The target was a bacterial PilT protein domain protein.

Target sequence: MRVLIDTHALIWFCEGNPSLSATARAAMEDAANERCVSHASAWEVAIKLSLGKLQIQGGYQMLFPGVLDANGFALLPPSVAHYQALIPLPRHHGDPFDRLIIAQAQVEGLTIVTCDTAFAAYGVPLLW

Starting nanobody (VHH), numbered sequentially along the chain: EVQLVESGGGLVQPGGSLTLSCAASGFTVSDHDMAWYRQAPGKKRELVAAIFVGGLIYYMDSVKGRFTISRDNAKNSVYLQMNSLRAEDTAVYYCARPNMFRLDDPSWGQGTLVTVSS

Co-folded model of the target and the binder:
């Protein structure tokens, strides 16, 4: 399957946090899946580090791209098509990072790994 | 009481290999992120490799392809296989139980010295 992993799911997976569901963990562990992380998540993490709201031993590069490269996760850059899909997106969700993730999933045909129920309103496939 | 005991350090020639071991007691290694750090004289302690609870792995750029981190849950131990050693790998190596997403002090072992020289 082809999945787009949201920011919280990625961090919870790395730290072994029980907030990550067994279903999400299994999908992220399966190397047969195409496992993508959005540049929106990489940007959000950079902002949180800059604000002191997140800490990473070994720095930003430990996660982006260090862990992703070592474990076969792909980093998905935004495209003009993703931004075009973002423009008419209904305002069920206000977070600009999450809105870009939704638009990317719609355009690329990806299933989003997230526990955020607000994503359901967009009709994208969700996994949790 | 949490204890981490490193072993396997020593003197080795450039291009040689060593295996570092870390025996843990007072906790189960599979329930925690585990890491190897190193500190050369006059330098800051730096993260070398990590193995996360979820099984994800990290290596610093300068050791990629040369070092391998692993764990053996039955022996409650963590290992660092070091191949193609270089003089710049000379350091005291520490096994640690870090908080990877917080800057809290890890639980540290005592360290094992690795010296790479001809």
């Amino acid at each position: 399957m082809r999945v787009l992993i949201d920011t919280h799911a990625l961090i919870w997976f790395c730290e072994g946090n029980p907030s990550l569901s067994a279903t999400a963990r299994a999908a992220m562990e399966d190397a047969a899946n195409e496992r993508c992380v959005s540049h929106a998540s990489a940007w959000e993490v950079a902002i949180k580090l800059s604000l002191g709201k997140l800490q990473i031993q070994g720095g930003y590069q430990m996660l982006f791209p260090g862990v992703l490269d070592a474990n076969g996760f792909a980093l998905l850059p935004p495209s003009v098509a993703h931004y075009q899909a973002l423009i008419p997106l209904p305002r069920h969700h206000g977070d600009p990072f999450d809105r870009l993730i939704i638009a990317q999933a719609q355009v690329e045909g990806l299933t989003i790994v997230t526990c955020d129920t607000a994503f359901a309103a967009y009709g994208v496939p969700l996994l949790w | 009481e949490v204890q981490l005991v490193e072993s396997g350090g020593g003197l080795v020639q450039p291009g040689g290999s060593l295996t570092l071991s870390c025996a843990a007691s007072g906790f189960t290694v599979s329930d925690h992120d585990m890491a190897w750090y190193r500190q050369a004289p006059g330098k800051k302690r730096e993260l070398v490799a990590a193995i996360f609870v979820g099984g994800l792995i990290y290596y610093m750029d300068s050791v990629k392809g040369r070092f391998t981190i692993s764990r053996d849950n039955a022996k409650n131990s963590v290992y660092l296989q070091m191949n193609s050693l270089r003089a710049e790998d000379t350091a005291v190596y520490y096994c640690a139980r870090p908080n990877m997403f917080r800057l809290d002090d890890p639980s540290w072992g005592q360290g094992t010295l690795v010296t790479v020289s001809s």

All structures were computed, and every effect on binding was estimated from those models rather than measured.

## Candidate 1: Gly54Leu

Gly54Leu, in the binder's CDR2, gave a large predicted gain over the starting design. Glycine had only brushed target Phe13, Arg25 and Glu29, whereas leucine packed against target Phe13, Gly16 and Arg25. The added side chain probably covered nonpolar surface that glycine could not reach, such as the phenyl ring and the aliphatic stem of the arginine.

Elsewhere, binder Leu47 met target Met62, while binder Tyr37 lost its hydrogen bond to target Gln57 and binder Val53 eased away from target Gly16. This candidate became the running best.

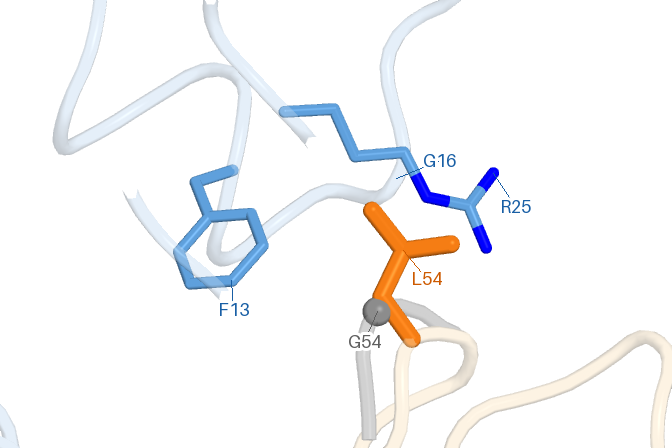
Gly54Leu beside target Phe13, Gly16 and Arg25, with the old residue in gray, the new side chain in orange and target residues in blue. The close-ups each come from a single predicted structure, whose polar contacts are dashed; the text counts only contacts that most of the models share.

## Candidate 2: Val53His and Phe101Lys

Val53His in CDR2 and Phe101Lys in CDR3 were together predicted to impair binding severely, and neither was kept. Binder Val53 had only grazed target Glu15 and Gly16, but binder Phe101 had rested against target Cys14, Glu15 and Ile56. No reliable complex emerged, so the new contacts were unknown. Trading a packed ring for a charged chain was a plausible cause, although the histidine could also have contributed.

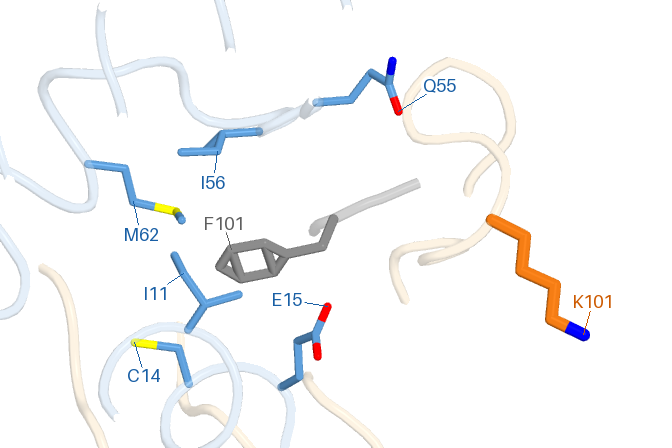
Phe101Lys, overlaid on the earlier design's pose, near target Ile11, Cys14, Glu15 and Ile56.

## Candidate 3: Phe101Glu

Phe101Glu alone produced a large predicted loss and was discarded. The model could no longer place the binder with confidence. Glutamate presumably failed to replace the ring's nonpolar packing against target Cys14 and Ile56, and it would have brought a negative charge close to target Glu15. Since the lysine candidate had also fared poorly, loss of hydrophobic packing was the simplest explanation covering both.

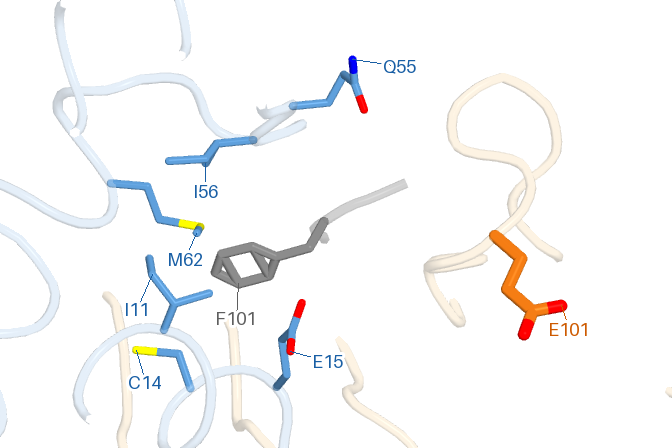
Phe101Glu, overlaid on the earlier design's pose, near target Ile11, Cys14, Glu15 and Ile56.

## Candidate 4: Leu56Glu and Leu103Thr

With Leu56Glu in CDR2 and Leu103Thr in CDR3, predicted affinity decreased sharply. Binder Leu56 had nestled among target Phe13, Cys14, Val67 and Asn71, and binder Leu103 had lain against target Gln55. The variant had no dependable binding mode. Burying a carboxylate in a mostly nonpolar patch is usually costly, but that effect could not be separated from the shortening of binder residue 103. The running best stood.

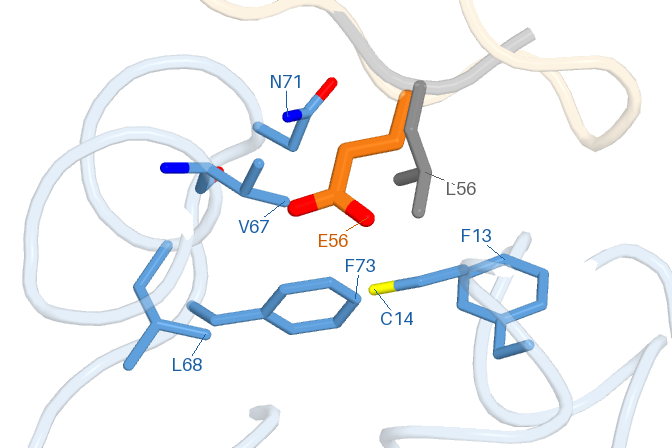
Leu56Glu, superimposed on the earlier design's pose, with target Phe13, Cys14, Val67 and Asn71.

## Candidate 5: Asp33Tyr and Asp104Tyr

Asp33Tyr in CDR1 and Asp104Tyr in CDR3 made the nanobody far less likely to bind, by the model, and both were dropped. Binder Asp33 had made marginal contact with target Cys14, while binder Asp104 had formed a backbone hydrogen bond with target Gln57. The new complex was too uncertain to interpret. Either bulky ring might have crowded the interface or altered the shape of its loop.

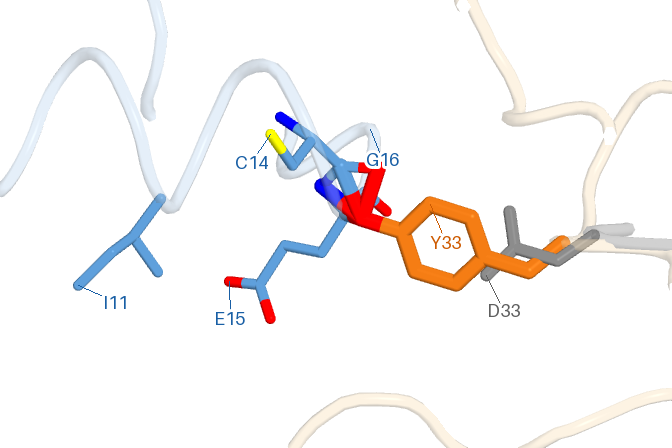
Asp33Tyr with target Ile11, Cys14, Glu15 and Gly16.

## Candidate 6: Ile57Leu and Pro106Ile

Ile57Leu in CDR2 and Pro106Ile in CDR3 were jointly predicted to improve binding. Their own contacts did not explain why: binder residue 57 kept its backbone hydrogen bond to target Asn71, and binder residue 106 still only skimmed target Gln57.

The changes appeared elsewhere. Binder Tyr37 regained its hydrogen bond to target Gln57, and binder Leu103 acquired a backbone hydrogen bond to target Gln55. Binder Leu47 shifted from target Met62 to Gly58, and binder Leu56 lost its packing against target Val67. The loops may have settled slightly differently, though neither substitution could be credited alone. Both joined Gly54Leu in the running best.

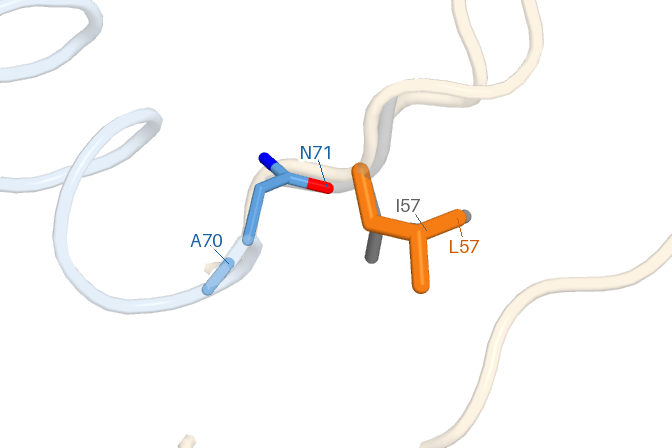
Ile57Leu beside target Ala70 and Asn71.

## Candidate 7: Phe52Gln and Leu56Tyr

The CDR2 pair Phe52Gln and Leu56Tyr was predicted to be strongly deleterious and was not retained. Binder Phe52 had covered target Cys14, Met62 and Val67, while binder Leu56 had contacted target Phe13, Cys14 and Asn71. The model found no convincing arrangement for the variant. A polar amide may have suited the hydrophobic surface poorly, tyrosine may have been too large for the leucine's site, or both.

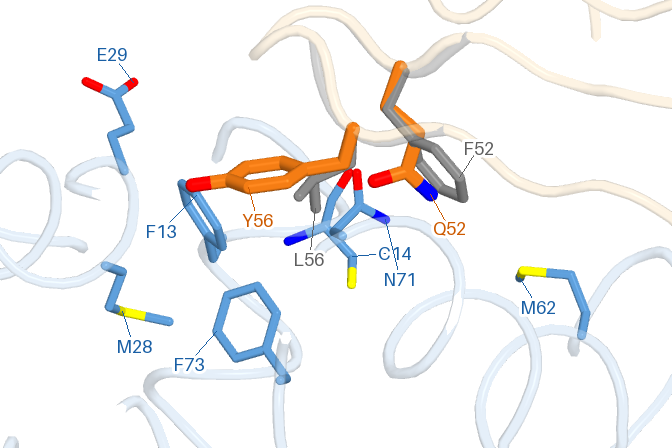
Phe52Gln and Leu56Tyr, laid onto the earlier design's pose, with target Phe13, Cys14, Met62, Asn71 and Phe73.

## Candidate 8: Leu56Val

Leu56Val in CDR2 led to a predicted loss, so leucine stayed. Valine still reached target Phe13 and picked up target Val67, but it gave up the packing against target Cys14 and Asn71. Hydrophobic character alone was apparently insufficient. Valine is shorter and branches closer to the backbone, so it probably filled the site less well.

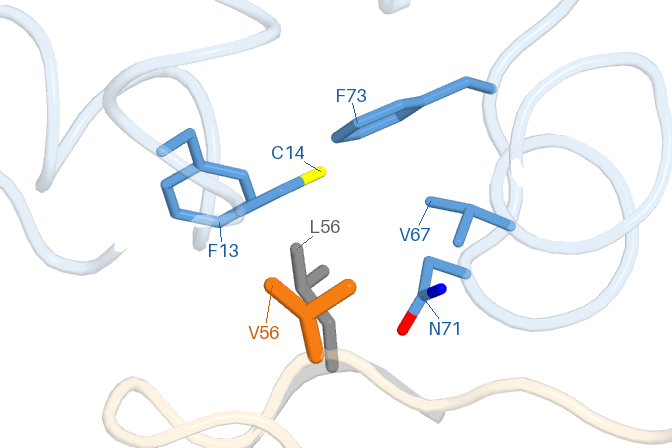
Leu56Val among target Phe13, Cys14, Val67, Asn71 and Phe73.

## Candidate 9: Phe52Met

Phe52Met in CDR2 was predicted to be neutral. Methionine preserved the packing against target Cys14 and Met62 but not Val67, and binder Leu103 lost its backbone hydrogen bond to target Gln55. A long, flexible nonpolar chain thus seemed able to stand in for the aromatic ring. With no clear advantage from the change, the running best kept Phe52.

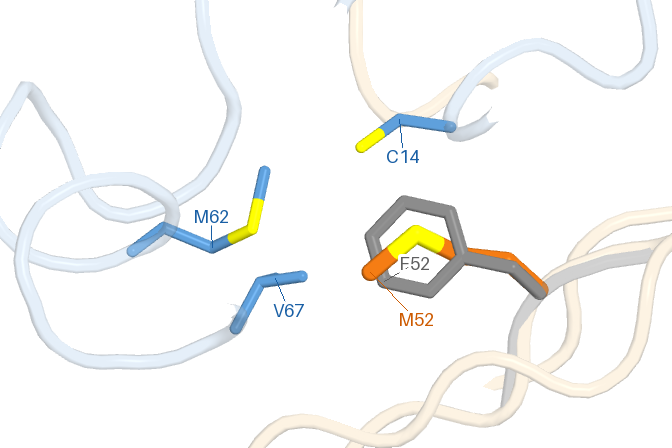
Phe52Met with target Cys14, Met62 and Val67.

## Candidate 10: Val53Pro

Val53Pro in CDR2 left predicted affinity essentially unchanged and was not adopted. Valine had lightly touched target Glu15 and Gly16, and proline sat more closely against that glutamate. The loop appeared to tolerate proline's restricted backbone, but nonpolar contact with a charged residue may have offered little in return.

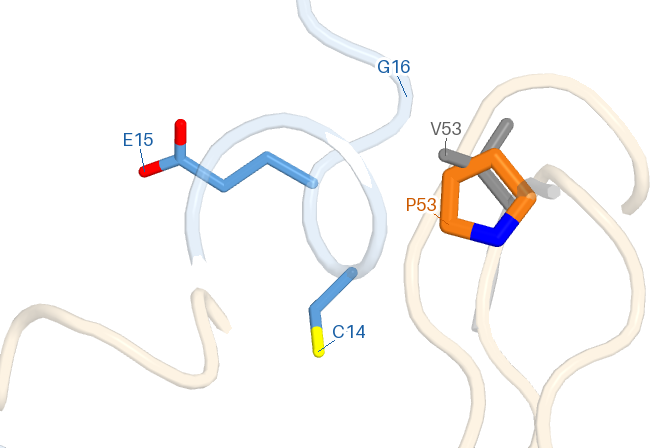
Val53Pro near target Cys14, Glu15 and Gly16.

## Candidate 11: Phe101Gln and Leu103Tyr

Combining Phe101Gln and Leu103Tyr in CDR3 brought a large predicted loss. In the running best, binder Phe101 lay against target Ile11, Cys14, Glu15 and Ile56, and binder Leu103 engaged target Gln55 and Gln57 through both packing and backbone hydrogen bonds. The variant yielded no trustworthy complex and was set aside. The result fitted a need for nonpolar bulk at binder position 101, although the tyrosine might also have disturbed the loop.

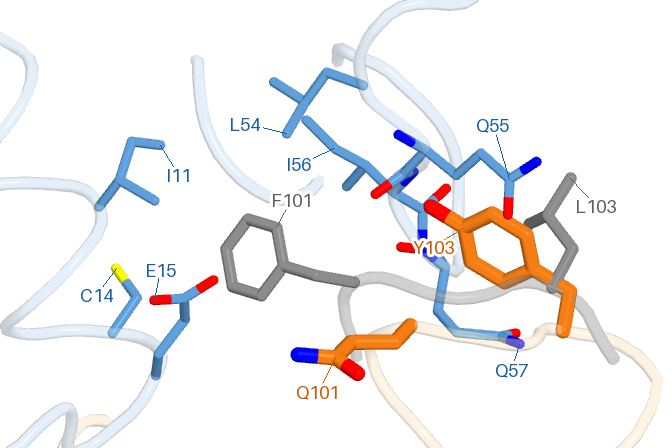
Phe101Gln and Leu103Tyr, overlaid on the earlier design's pose, with target Ile11, Cys14, Glu15, Gln55, Ile56 and Gln57.

## Candidate 12: Phe52Ser and Leu57Asp

Phe52Ser and Leu57Asp, both in CDR2, were predicted to impair binding greatly, and the running best was unchanged. How the variant would sit on the target remained unresolved. Serine was probably too small and polar to cover target Cys14, Met62 and Val67 as phenylalanine had. Aspartate could in principle have kept the backbone hydrogen bond to target Asn71, but a penalty from its charge could not be excluded.

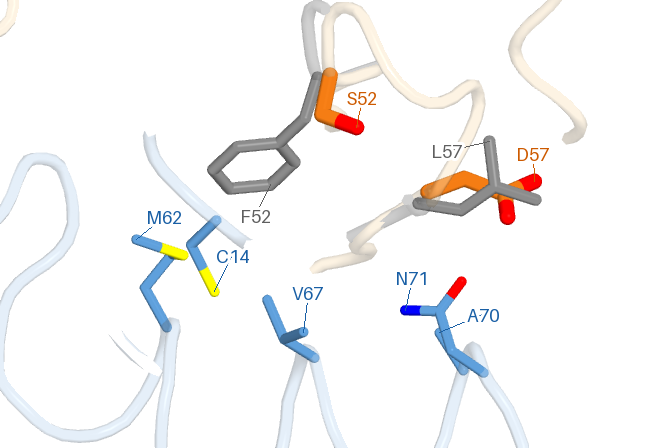
Phe52Ser and Leu57Asp, superimposed on the earlier design's pose, with target Cys14, Met62, Val67, Ala70 and Asn71.

## Candidate 13: Asp33Ser

With Asp33Ser in CDR1, the nanobody was about as likely to bind as before, by the model. Serine, like aspartate, made only glancing contact with target Cys14. The negative charge therefore seemed to contribute little at this position. The substitution was not carried forward.

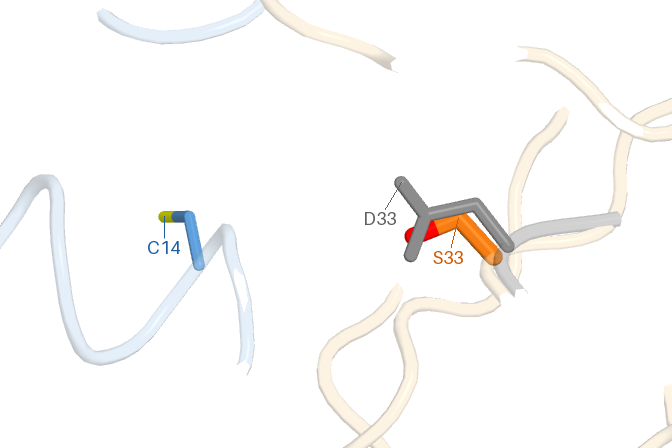
Asp33Ser beside target Cys14.

## Candidate 14: Leu56Phe

Leu56Phe in CDR2 caused a steep decrease in predicted affinity and was rejected. The ring retained contact with target Phe13 and Asn71 and reached target Val67 and Phe73, but no longer packed against target Cys14. Valine had lost that same cysteine contact. This suggested that the site rewarded leucine's particular shape, although the contacts alone did not account for the size of the loss.

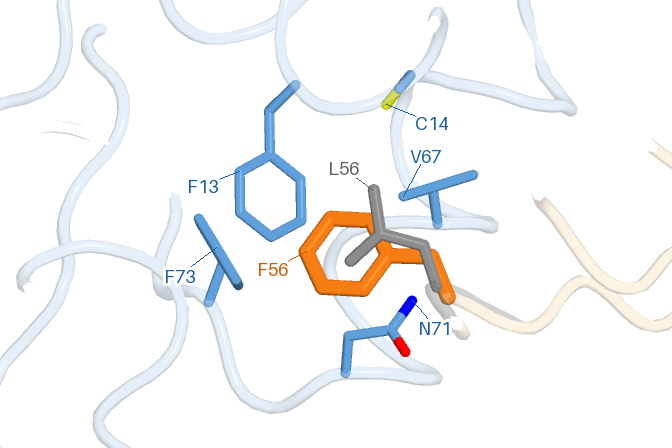
Leu56Phe among target Phe13, Cys14, Val67, Asn71 and Phe73.

## Candidate 15: Val53Thr and Tyr59Phe

Val53Thr and Tyr59Phe in CDR2 gave no appreciable predicted gain or loss, and neither was kept. Threonine made no persistent contact where valine had brushed target Glu15 and Gly16. At binder position 59, phenylalanine only skirted target Ala70, as tyrosine had. Both positions were probably too peripheral for the addition or removal of a hydroxyl group to matter much.

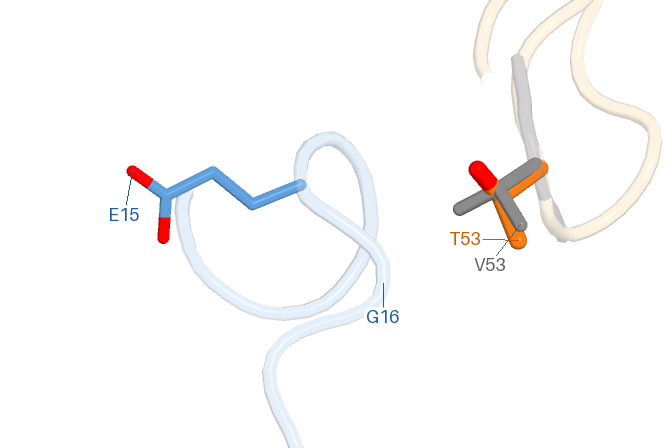
Val53Thr near target Glu15 and Gly16.

## The final design and the target's preferences

The overall best was candidate 6, carrying Gly54Leu, Ile57Leu and Pro106Ile. It showed a large predicted gain over the start, and its interface was modelled with confidence.

Final sequence: EVQLVESGGGLVQPGGSLTLSCAASGFTVSDHDMAWYRQAPGKKRELVAAIFVLGLLYYMDSVKGRFTISRDNAKNSVYLQMNSLRAEDTAVYYCARPNMFRLDDISWGQGTLVTVSS

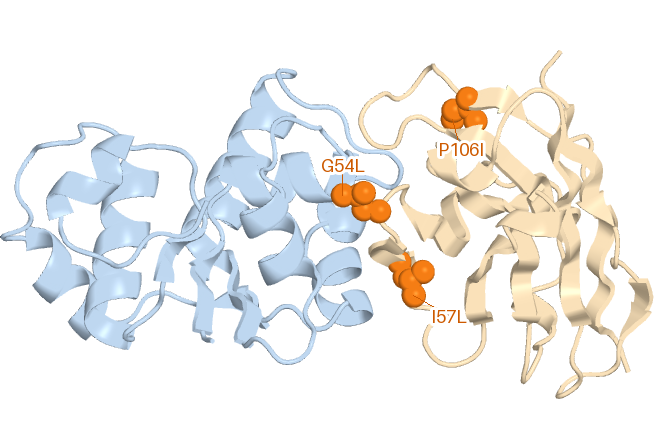
The whole final complex, with the target in pale blue, the binder in pale orange and side chains that differ from the start as orange spheres.

The predictions favored well-fitted hydrophobic side chains around target Phe13, Cys14 and Met62. In the binder, that meant leucine over glycine at position 54, leucine over valine or phenylalanine at 56, phenylalanine or methionine at 52, and phenylalanine at 101.

The favored design also held target Gln57 through a hydrogen bond from binder Tyr37 and backbone hydrogen bonds with binder Met100, Arg102 and Leu103. Binder Leu57 made a backbone hydrogen bond to target Asn71, binder Tyr58 lay against target Met62 and Gly66, and binder Lys64 formed a salt bridge with target Asp69. None of these positions was varied alone, so their side-chain requirements remained open.

Binder positions 33, 53 and 59 tolerated modest changes without predicted benefit. The models disfavored introducing tyrosines at 33 and 104 together, and every candidate with a polar or charged residue at 52, 56 or 101 suffered a large predicted loss, although only Phe101Glu was tested in isolation. On this evidence, the predictions favored keeping those three binder positions nonpolar and closely matched to the target in shape.